Q: The target is the Ig-like V-type domain of mouse CEACAM5: QVKIESLPRNVAVGKSVLFLVHNFPEVFRAFSWYKPAYKSHTSKIVEYHRFTDSATVGAAYRGIEVIFTNGSMVMIDVTEDDAGFYMLEILREDFKVEKAYVQLHVN

The starting binder is a nanobody, numbered sequentially like the target: QLQLVESGGGLVQAGGSLRLSCTASGSVIGIGWFRQGPGKEREFVAYIFLINRMAYYADSVKGRFTISRDNAKNTLYLQMNSLKSEDTAVYYCAARELYKPRERVWGKGTRVTVSS

The two are predicted to dock like this:
């Protein structure tokens, strides 16, 4: 099962956090990050497309999000408003959707 | 202080192509393009982070625009193909400085006009 670790667990304002993704599938079509943890077009941060090896930004994108092809995401220079729940949604090769969640705590 | 100089804007017919350039005077962690059309707010176009070299695109330009970089010249390019009248805007280069990542620095902009 896909799991997400926040490194650090509690991030100071102005510092960076890594959402490290564990057990990410070797074969997949796309993945997307959302904030809050509800799926909607207004909460989408970014979607990665394996076919094009590129990303499309969503309405919640702030230009601080750096994504990696294993699903992991770094957020640079976190603010108090970044605190809360995030969702990773993975479109697998067989078109099944897998979801994983992580909470960001900001001091 | 980081400076960004854009070039390459101009008048082009719909369906045509244009390549924009942005040269940075210093080190950046990411660099890209925003645009402001007539009567509209400035909007994201394309961006690249240097750590992983992943390109990010607005949905409206995906497949038509390609961002690329020449590291030796510290220059970012935006190749714009299949241009539409909706792409008419002032295009601004924007970057985050390596040691001041909270501060986005902007160029002066270069005008792109797409005529029918």
């Amino acid at each position: 099962q896909v799991k997400i670790e926040s490194l650090p667990r509690n991030v100071a304002v102005g510092k960076s956090v890594l959402f490290l993704v564990h057990n990410f599938p070797e074969v997949f079509r796309a993945f997307s990050w959302y904030k809050p943890a509800y799926k909607s077009h207004t909460s989408k941060i970014v979607e990665y497309h394996r076919f094009t090896d590129s990303a499309t930004v969503g309405a919640a994108y702030r230009g601080i999000e750096v994504i990696f092809t294993n699903g992991s995401m770094v957020m640079i220079d976190v603010t108090e408003d970044d605190a809360g729940f995030y969702m990773l949604e993975i479109l697998r090769e067989d078109f099944k959707v897998e979801k994983a969640y992580v909470q960001l705590h900001v001091n | 202080q980081l400076q960004l100089v854009e070039s390459g804007g101009g008048l082009v017919q719909a369906g045509g192509s244009l390549r924009l350039s942005c040269t940075a005077s210093g080190s950046v962690i990411g660099i890209g393009w925003f645009r402001q059309g007539p009567g509209k707010e400035r909007e994201f176009v394309a961006y690249i982070f240097l750590i992983n070299r992943m390109a990010y695109y607005a949905d409206s330009v995906k497949g038509r625009f390609t961002i690329s970089r020449d590291n030796a010249k510290n220059t970012l390019y935006l190749q714009m193909n299949s241009l539409k009248s909706e792409d008419t805007a002032v295009y601004y280069c924007a970057a985050r400085e390596l040691y001041k990542p909270r501060e986005r620095v902007w160029g002066k902009g270069t005008r792109v006009t797409v005529s029918s």

All structures and binding effects here are computed predictions, not measurements.

What is the binder change p.Phe49Met likely to do to binding?

A: Likely enhance it. Binder Phe49 rests against target Glu65 and Val66, while methionine keeps only Val66, and binder Lys62 loses its hydrogen bond to target His49. A flexible side chain may fit this strand more easily, but the contacts do not explain the gain. This becomes the working design, against which the next step is compared.

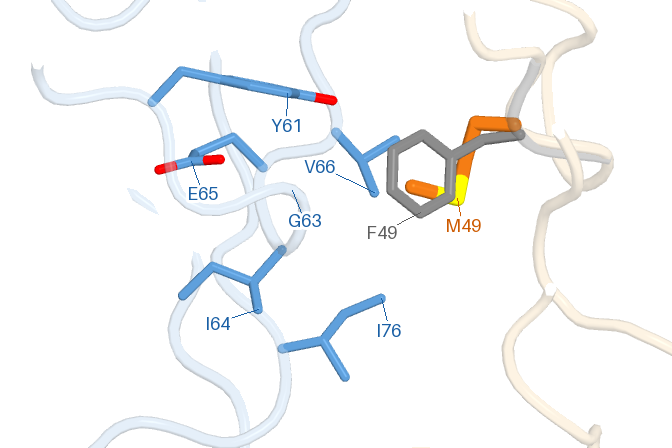
The change p.Phe49Met, with the old side chain gray, the new one orange and target residues, including Glu65 and Val66, blue. Throughout, dashed lines are the polar contacts of just the one model drawn; the discussion ignores those that don't recur across predictions.

Q: Is p.Arg96Thr a favourable change for binding?

A: It is predicted to be neutral. Binder Arg96 only grazes the target loop of Arg62, Gly63 and Ile64, and threonine makes no lasting contact. Binder Pro101 now meets target Asp77, while binder Arg102 reaches target Ile64 but also nears the like charge of target Arg62. These shifts may offset one another. The working design keeps Arg96.

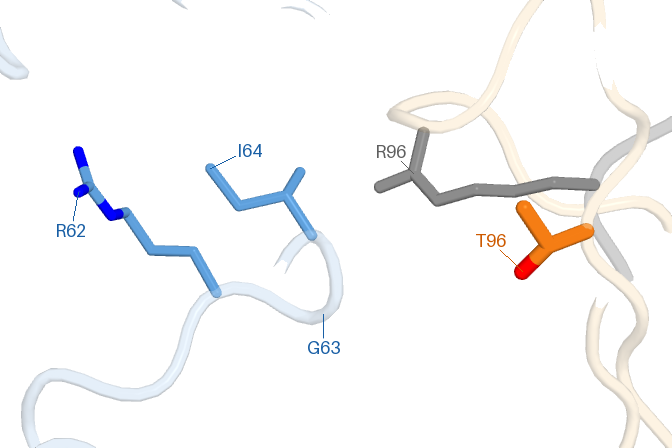
The change p.Arg96Thr beside target Arg62, Gly63 and Ile64.

Q: Is binding lower or higher after p.Arg102Asn?

A: Much lower, by prediction. Binder Arg102 lies against target Asp77 and forms a salt bridge with it. Asparagine, shorter and uncharged, merely brushes target Gly14, Ile76 and Asp77, so losing the charge pair probably accounts for the drop. Arg102 stays.

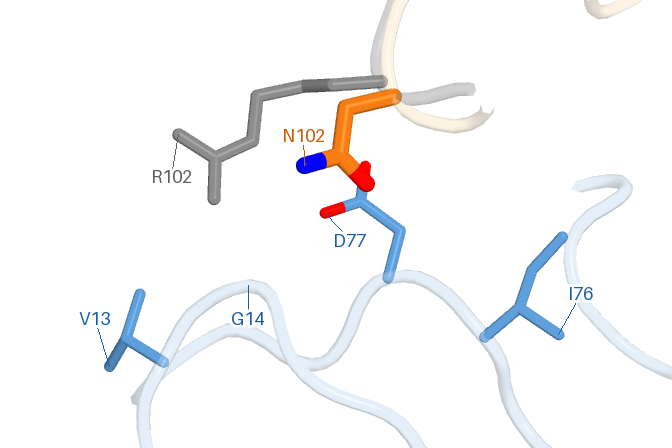
The change p.Arg102Asn near target Gly14, Ile76 and Asp77.

Q: Could p.Arg53Gly with p.Arg104Asp weaken the interaction?

A: Yes, the pair is expected to weaken it greatly. Binder Arg53 has no stable contact, and binder Arg104 only skims target Arg62 and Gly63. The variant cannot be placed reliably on the target. Glycine might loosen the binder's loop, or aspartate might repel target Arg62, but their effects cannot be separated. Neither is kept.

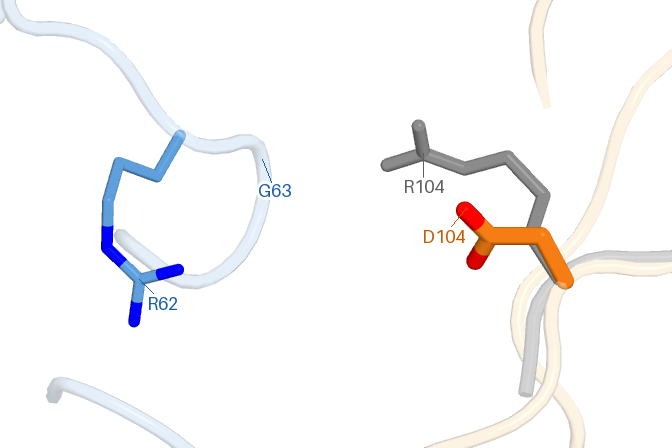
The change p.Arg104Asp beside target Arg62 and Gly63.

Q: What is the binding consequence of p.Ala55Trp with p.Tyr56Met?

A: Decline, predicted to be steep. Binder Ala55 pairs its backbone with that of the target's own Ala55. Binder Tyr56 nestles among target Val46, Ala55, Val57, Tyr61 and Ile67, and hydrogen bonds to the target backbone at Glu65 and Ile67. The variant has no dependable bound arrangement. Added bulk or the missing tyrosine could be responsible, and both changes are dropped.

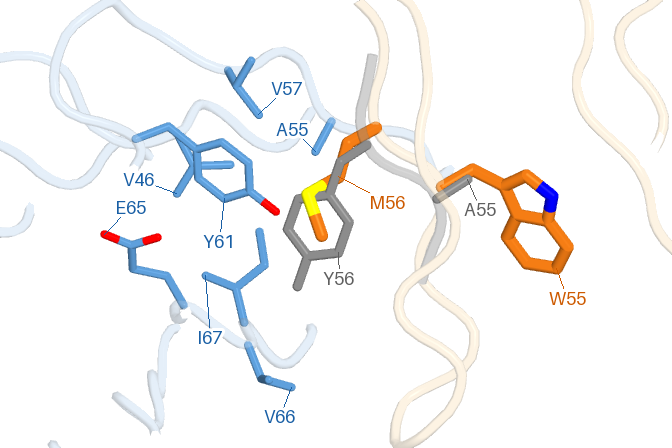
The changes p.Ala55Trp and p.Tyr56Met with target Val46, Ala55, Val57, Tyr61 and Ile67.

Q: What is p.Tyr56Phe likely to do?

A: Likely diminish binding sharply, the models say. Phenylalanine touches the same hydrophobic target residues as tyrosine, but the hydrogen bonds to the backbone of target Glu65 and Ile67 disappear. Binder Asn52 also loses contact with target Phe68. Since only a hydroxyl is removed, this step suggests that the site needs a polar anchor as well as a ring. Tyr56 stays.

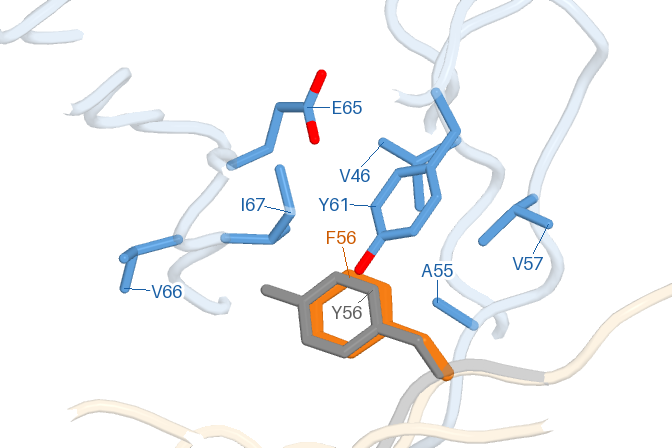
The change p.Tyr56Phe among target Val46, Tyr61, Glu65 and Ile67.

Q: Is p.Tyr56Met favourable on its own?

A: No, it is predicted to be strongly unfavourable. Of tyrosine's target partners, methionine retains only Ala55 and Tyr61, with no hydrogen bonds. Binder Ile51 gains contact with target Phe68, and binder Arg104 bonds to the backbone of target Gly63, but these apparently cannot make up for the ring and hydroxyl. The change is dropped.

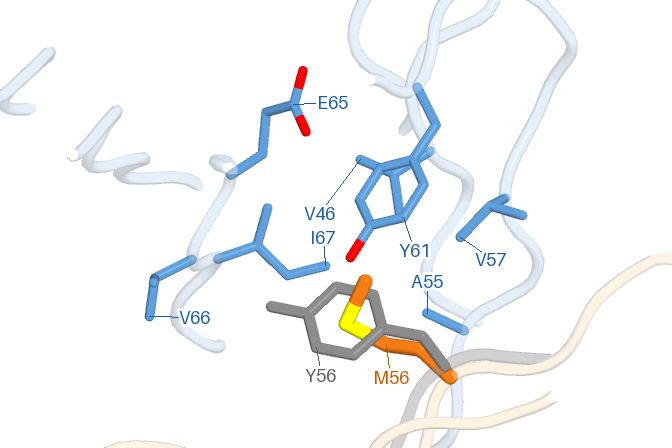
The change p.Tyr56Met among target Ala55, Tyr61, Glu65 and Ile67.

Q: Is binding lower or higher after p.Tyr56Lys with p.Arg102Gly?

A: Predicted binding is far lower. This step removes both the binder's anchoring tyrosine and its salt bridge to target Asp77, and offers a charged lysine to a largely hydrophobic site. No trustworthy placement emerges, so the new contacts are unknown, though earlier steps show each position to be sensitive alone. The working design is unchanged.

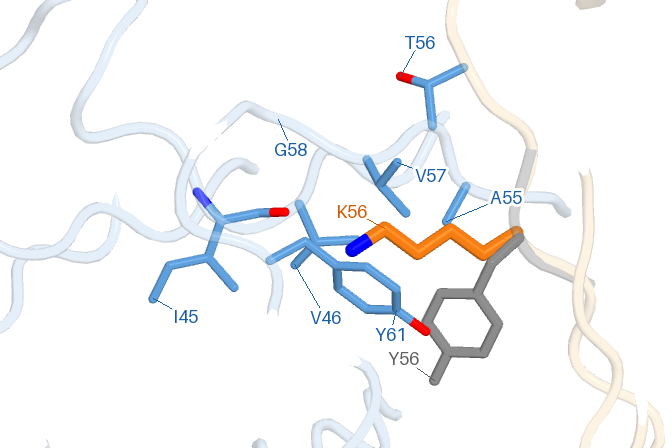
The change p.Tyr56Lys, laid onto the earlier design's pose, near target Val46, Ala55, Val57 and Tyr61.

Q: Could p.Met49Val with p.Tyr56Met weaken the interaction?

A: Yes, a large loss is predicted. Binder Val49 still touches target Val66, but binder Met56 keeps only target Ala55. Binder Arg102 trades its salt bridge with target Asp77 for packing and a backbone hydrogen bond at target Gly14, while binder Arg96 bonds to the backbone of target Gly63. Because p.Tyr56Met alone already fares so poorly, this says little about valine. Neither is kept.

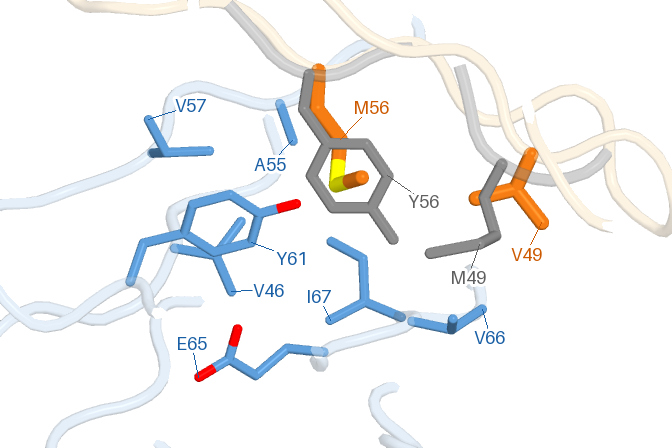
The changes p.Met49Val and p.Tyr56Met with target Ala55, Tyr61, Val66 and Ile67.

Q: What verdict describes the effect of p.Asn52Phe on binding?

A: Decline, and a large one in the models. Binder Asn52 hydrogen bonds to the backbone of target Ile67 and leans on target Phe68. A phenylalanine side chain cannot make that bond and may be too bulky, although the variant's position is too uncertain to confirm either idea. Asn52 stays.

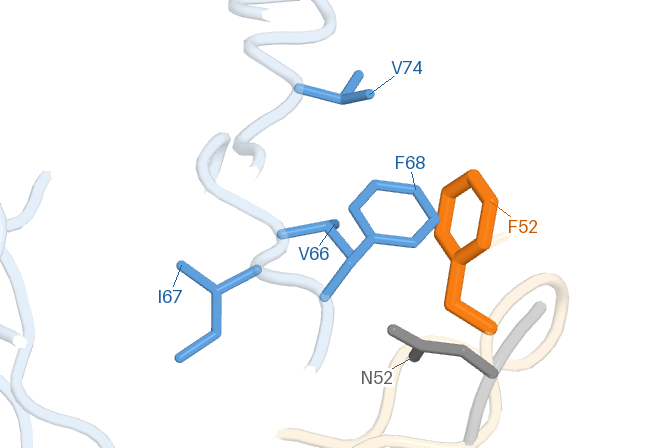
The change p.Asn52Phe beside target Val66, Ile67 and Phe68.

Q: What is p.Met49Trp likely to do to binding?

A: It is expected to enhance it. Where binder Met49 touches only target Val66, tryptophan spreads across target Ile64, Val66 and Ile76 and hydrogen bonds to the backbone of target Glu65. Its broad ring and NH group plausibly suit a hydrophobic patch bordered by exposed backbone.

Elsewhere, binder Lys62 exchanges packing against target Thr56 for hydrogen bonds to that residue and target His49, and binder Arg96 gains a bond to the backbone of target Gly63. Trp49 enters the working design.

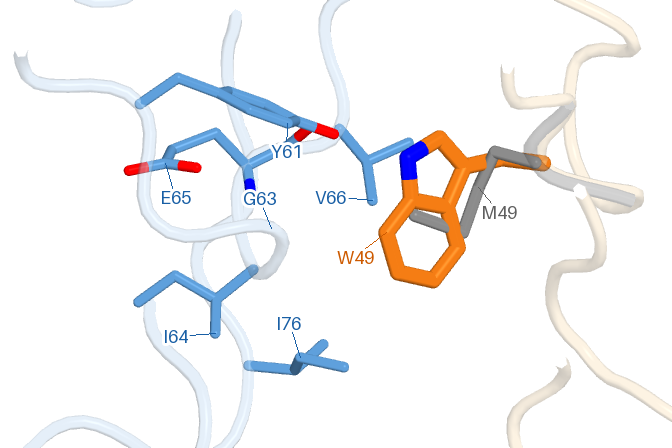
The change p.Met49Trp with target Ile64, Glu65, Val66 and Ile76.

Q: Is p.Asn52Asp with p.Met54Asp favourable for binding?

A: No, the prediction is very unfavourable. Beforehand, binder Asn52 engages target Ile67 and Phe68, and binder Met54 lies against target Tyr48 and Ser54. Afterwards, no convincing complex emerges. Aspartate lacks both asparagine's hydrogen bond donor and methionine's hydrophobic reach, so either change could be at fault. Both are dropped.

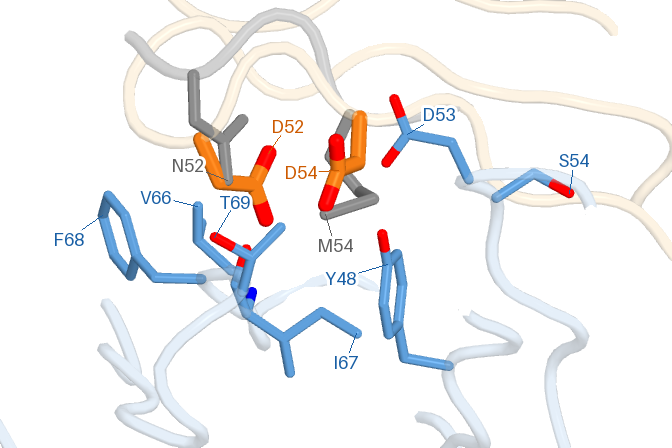
The changes p.Asn52Asp and p.Met54Asp, laid onto the earlier design's pose, near target Tyr48, Asp53, Ser54, Ile67 and Phe68.

Q: Is binding lower or higher after p.Asn52Leu?

A: Much lower, as modelled. Leucine still touches target Phe68 but gives up the hydrogen bond to the backbone of target Ile67. Binder Tyr56 also loses its bond to target Glu65, and binder Met54 leaves target Ser54. Leucine is close to asparagine in size, so the missing amide is the likely cause. Asn52 remains.

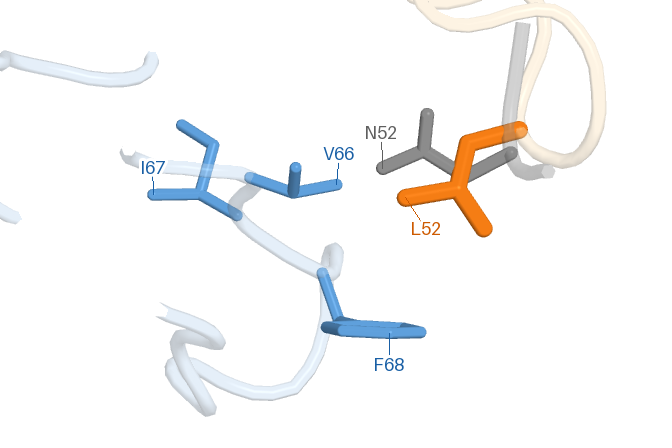
The change p.Asn52Leu beside target Val66, Ile67 and Phe68.

Q: Could p.Trp49Phe with p.Asn52Gln weaken the interaction?

A: Yes, it is predicted to weaken greatly. Binder Phe49 holds only target Val66, losing tryptophan's wider coverage and hydrogen bond. Binder Gln52 still bonds to target Ile67 but no longer meets target Phe68. The bond from binder Tyr56 to target Glu65 goes too, as does the contact of binder Met54 with target Ser54. The smaller ring and longer amide may both contribute, and neither is kept.

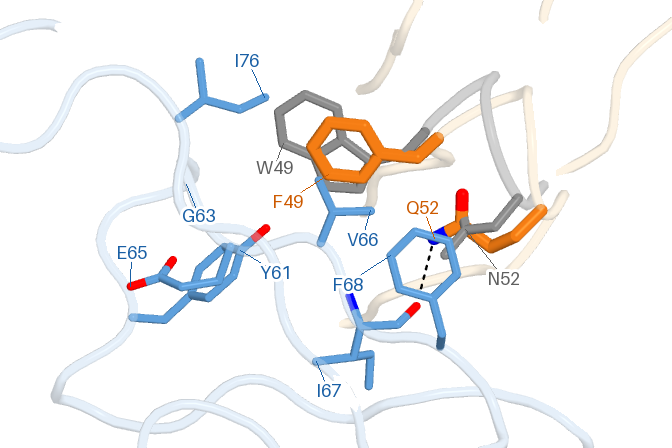
The changes p.Trp49Phe and p.Asn52Gln with target Glu65, Val66, Ile67, Phe68 and Ile76.

Q: What follows for binding from p.Ala55Lys with p.Glu97Asp?

A: Improvement, by prediction. Binder Lys55 keeps the backbone pairing with target Ala55, and binder position 97 has no persistent target contact before or after. Binder Met54 and Arg102 lose their packing against target Ser54 and Gly14 respectively, and binder Lys62 loses its hydrogen bond to target Thr56. The contacts do not explain the gain, and neither change can be credited alone. Both join the working design.

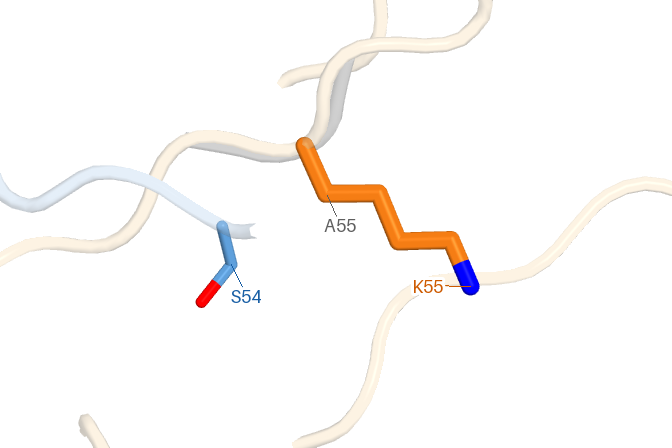
The change p.Ala55Lys beside target Ser54.

Q: What is p.Lys100Asn likely to do to binding?

A: Likely nothing, according to the models. Neither side chain at binder position 100 settles against the target, which may be why the swap is tolerated. Binder Met54 picks up target Phe68 and binder Arg102 regains target Gly14, without evident benefit. The working design keeps Lys100.

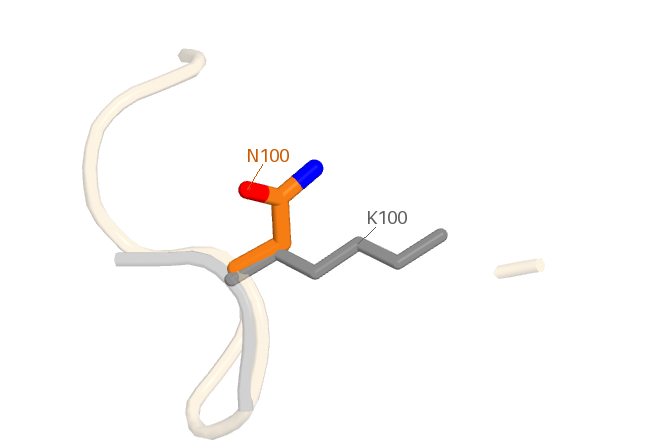
The change p.Lys100Asn, with no target residue close enough to be drawn.

Q: Is p.Arg96His a favourable change?

A: No, it is predicted to be unfavourable. Histidine preserves the contact with target Ile76 but loses arginine's hydrogen bond to the backbone of target Gly63, and binder Arg102 loses its salt bridge to target Asp77. Threonine is tolerated in the earlier step, where Arg96 hardly engages the target, so arginine's reach may matter only once that bond forms. Arg96 stays.

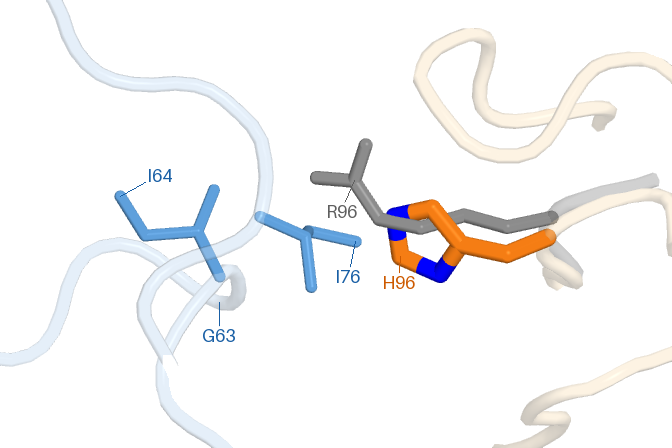
The change p.Arg96His near target Gly63, Ile64 and Ile76.

Q: Which design comes out best overall?

A: The one carrying p.Phe49Trp, p.Ala55Lys and p.Glu97Asp, which has a confidently modelled interface and is predicted to bind far better than the start: QLQLVESGGGLVQAGGSLRLSCTASGSVIGIGWFRQGPGKEREFVAYIWLINRMKYYADSVKGRFTISRDNAKNTLYLQMNSLKSEDTAVYYCAARDLYKPRERVWGKGTRVTVSS

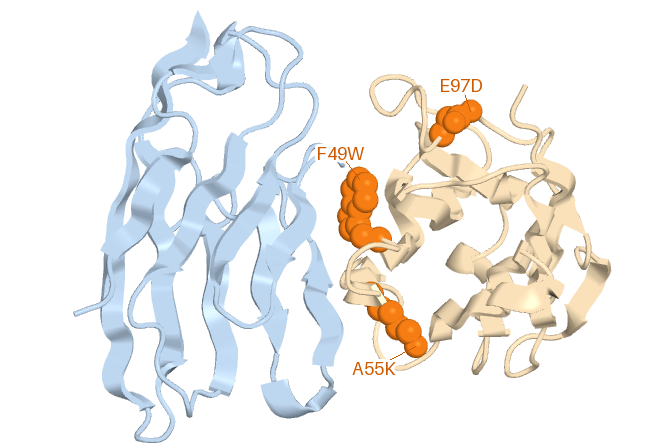
The whole final complex, with the target pale blue, the binder pale orange and the side chains that differ from the start as orange spheres.

Q: What does this target want from a binder?

A: The predictions favour side chains that cover hydrophobic surface while hydrogen bonding to the target backbone from Glu65 to Ile67. On the binder, that means tyrosine at 56, with both ring and hydroxyl, tryptophan at 49, and the short amide of asparagine at 52.

Around this core, binder Lys55 and Tyr57 pair backbone to backbone with the target strand holding Ala55 and Val57. Binder Phe44 covers target Val57 and Tyr61, and binder Met54 covers target Tyr48 and Ile67. At the target's loops, long positive side chains are favoured: binder Arg102 pairs with target Asp77, while binder Arg96 and Arg104 reach the backbone of target Gly63. Binder Lys55 and Asp97 are supported only as a pair.

The predictions argue against purely hydrophobic replacements at binder positions 52 and 56, against removing the charge at 102, and against shortening Arg96 once it engages the target. Aspartate at binder positions 52, 54 or 104 also looks risky, although each appears only alongside another change.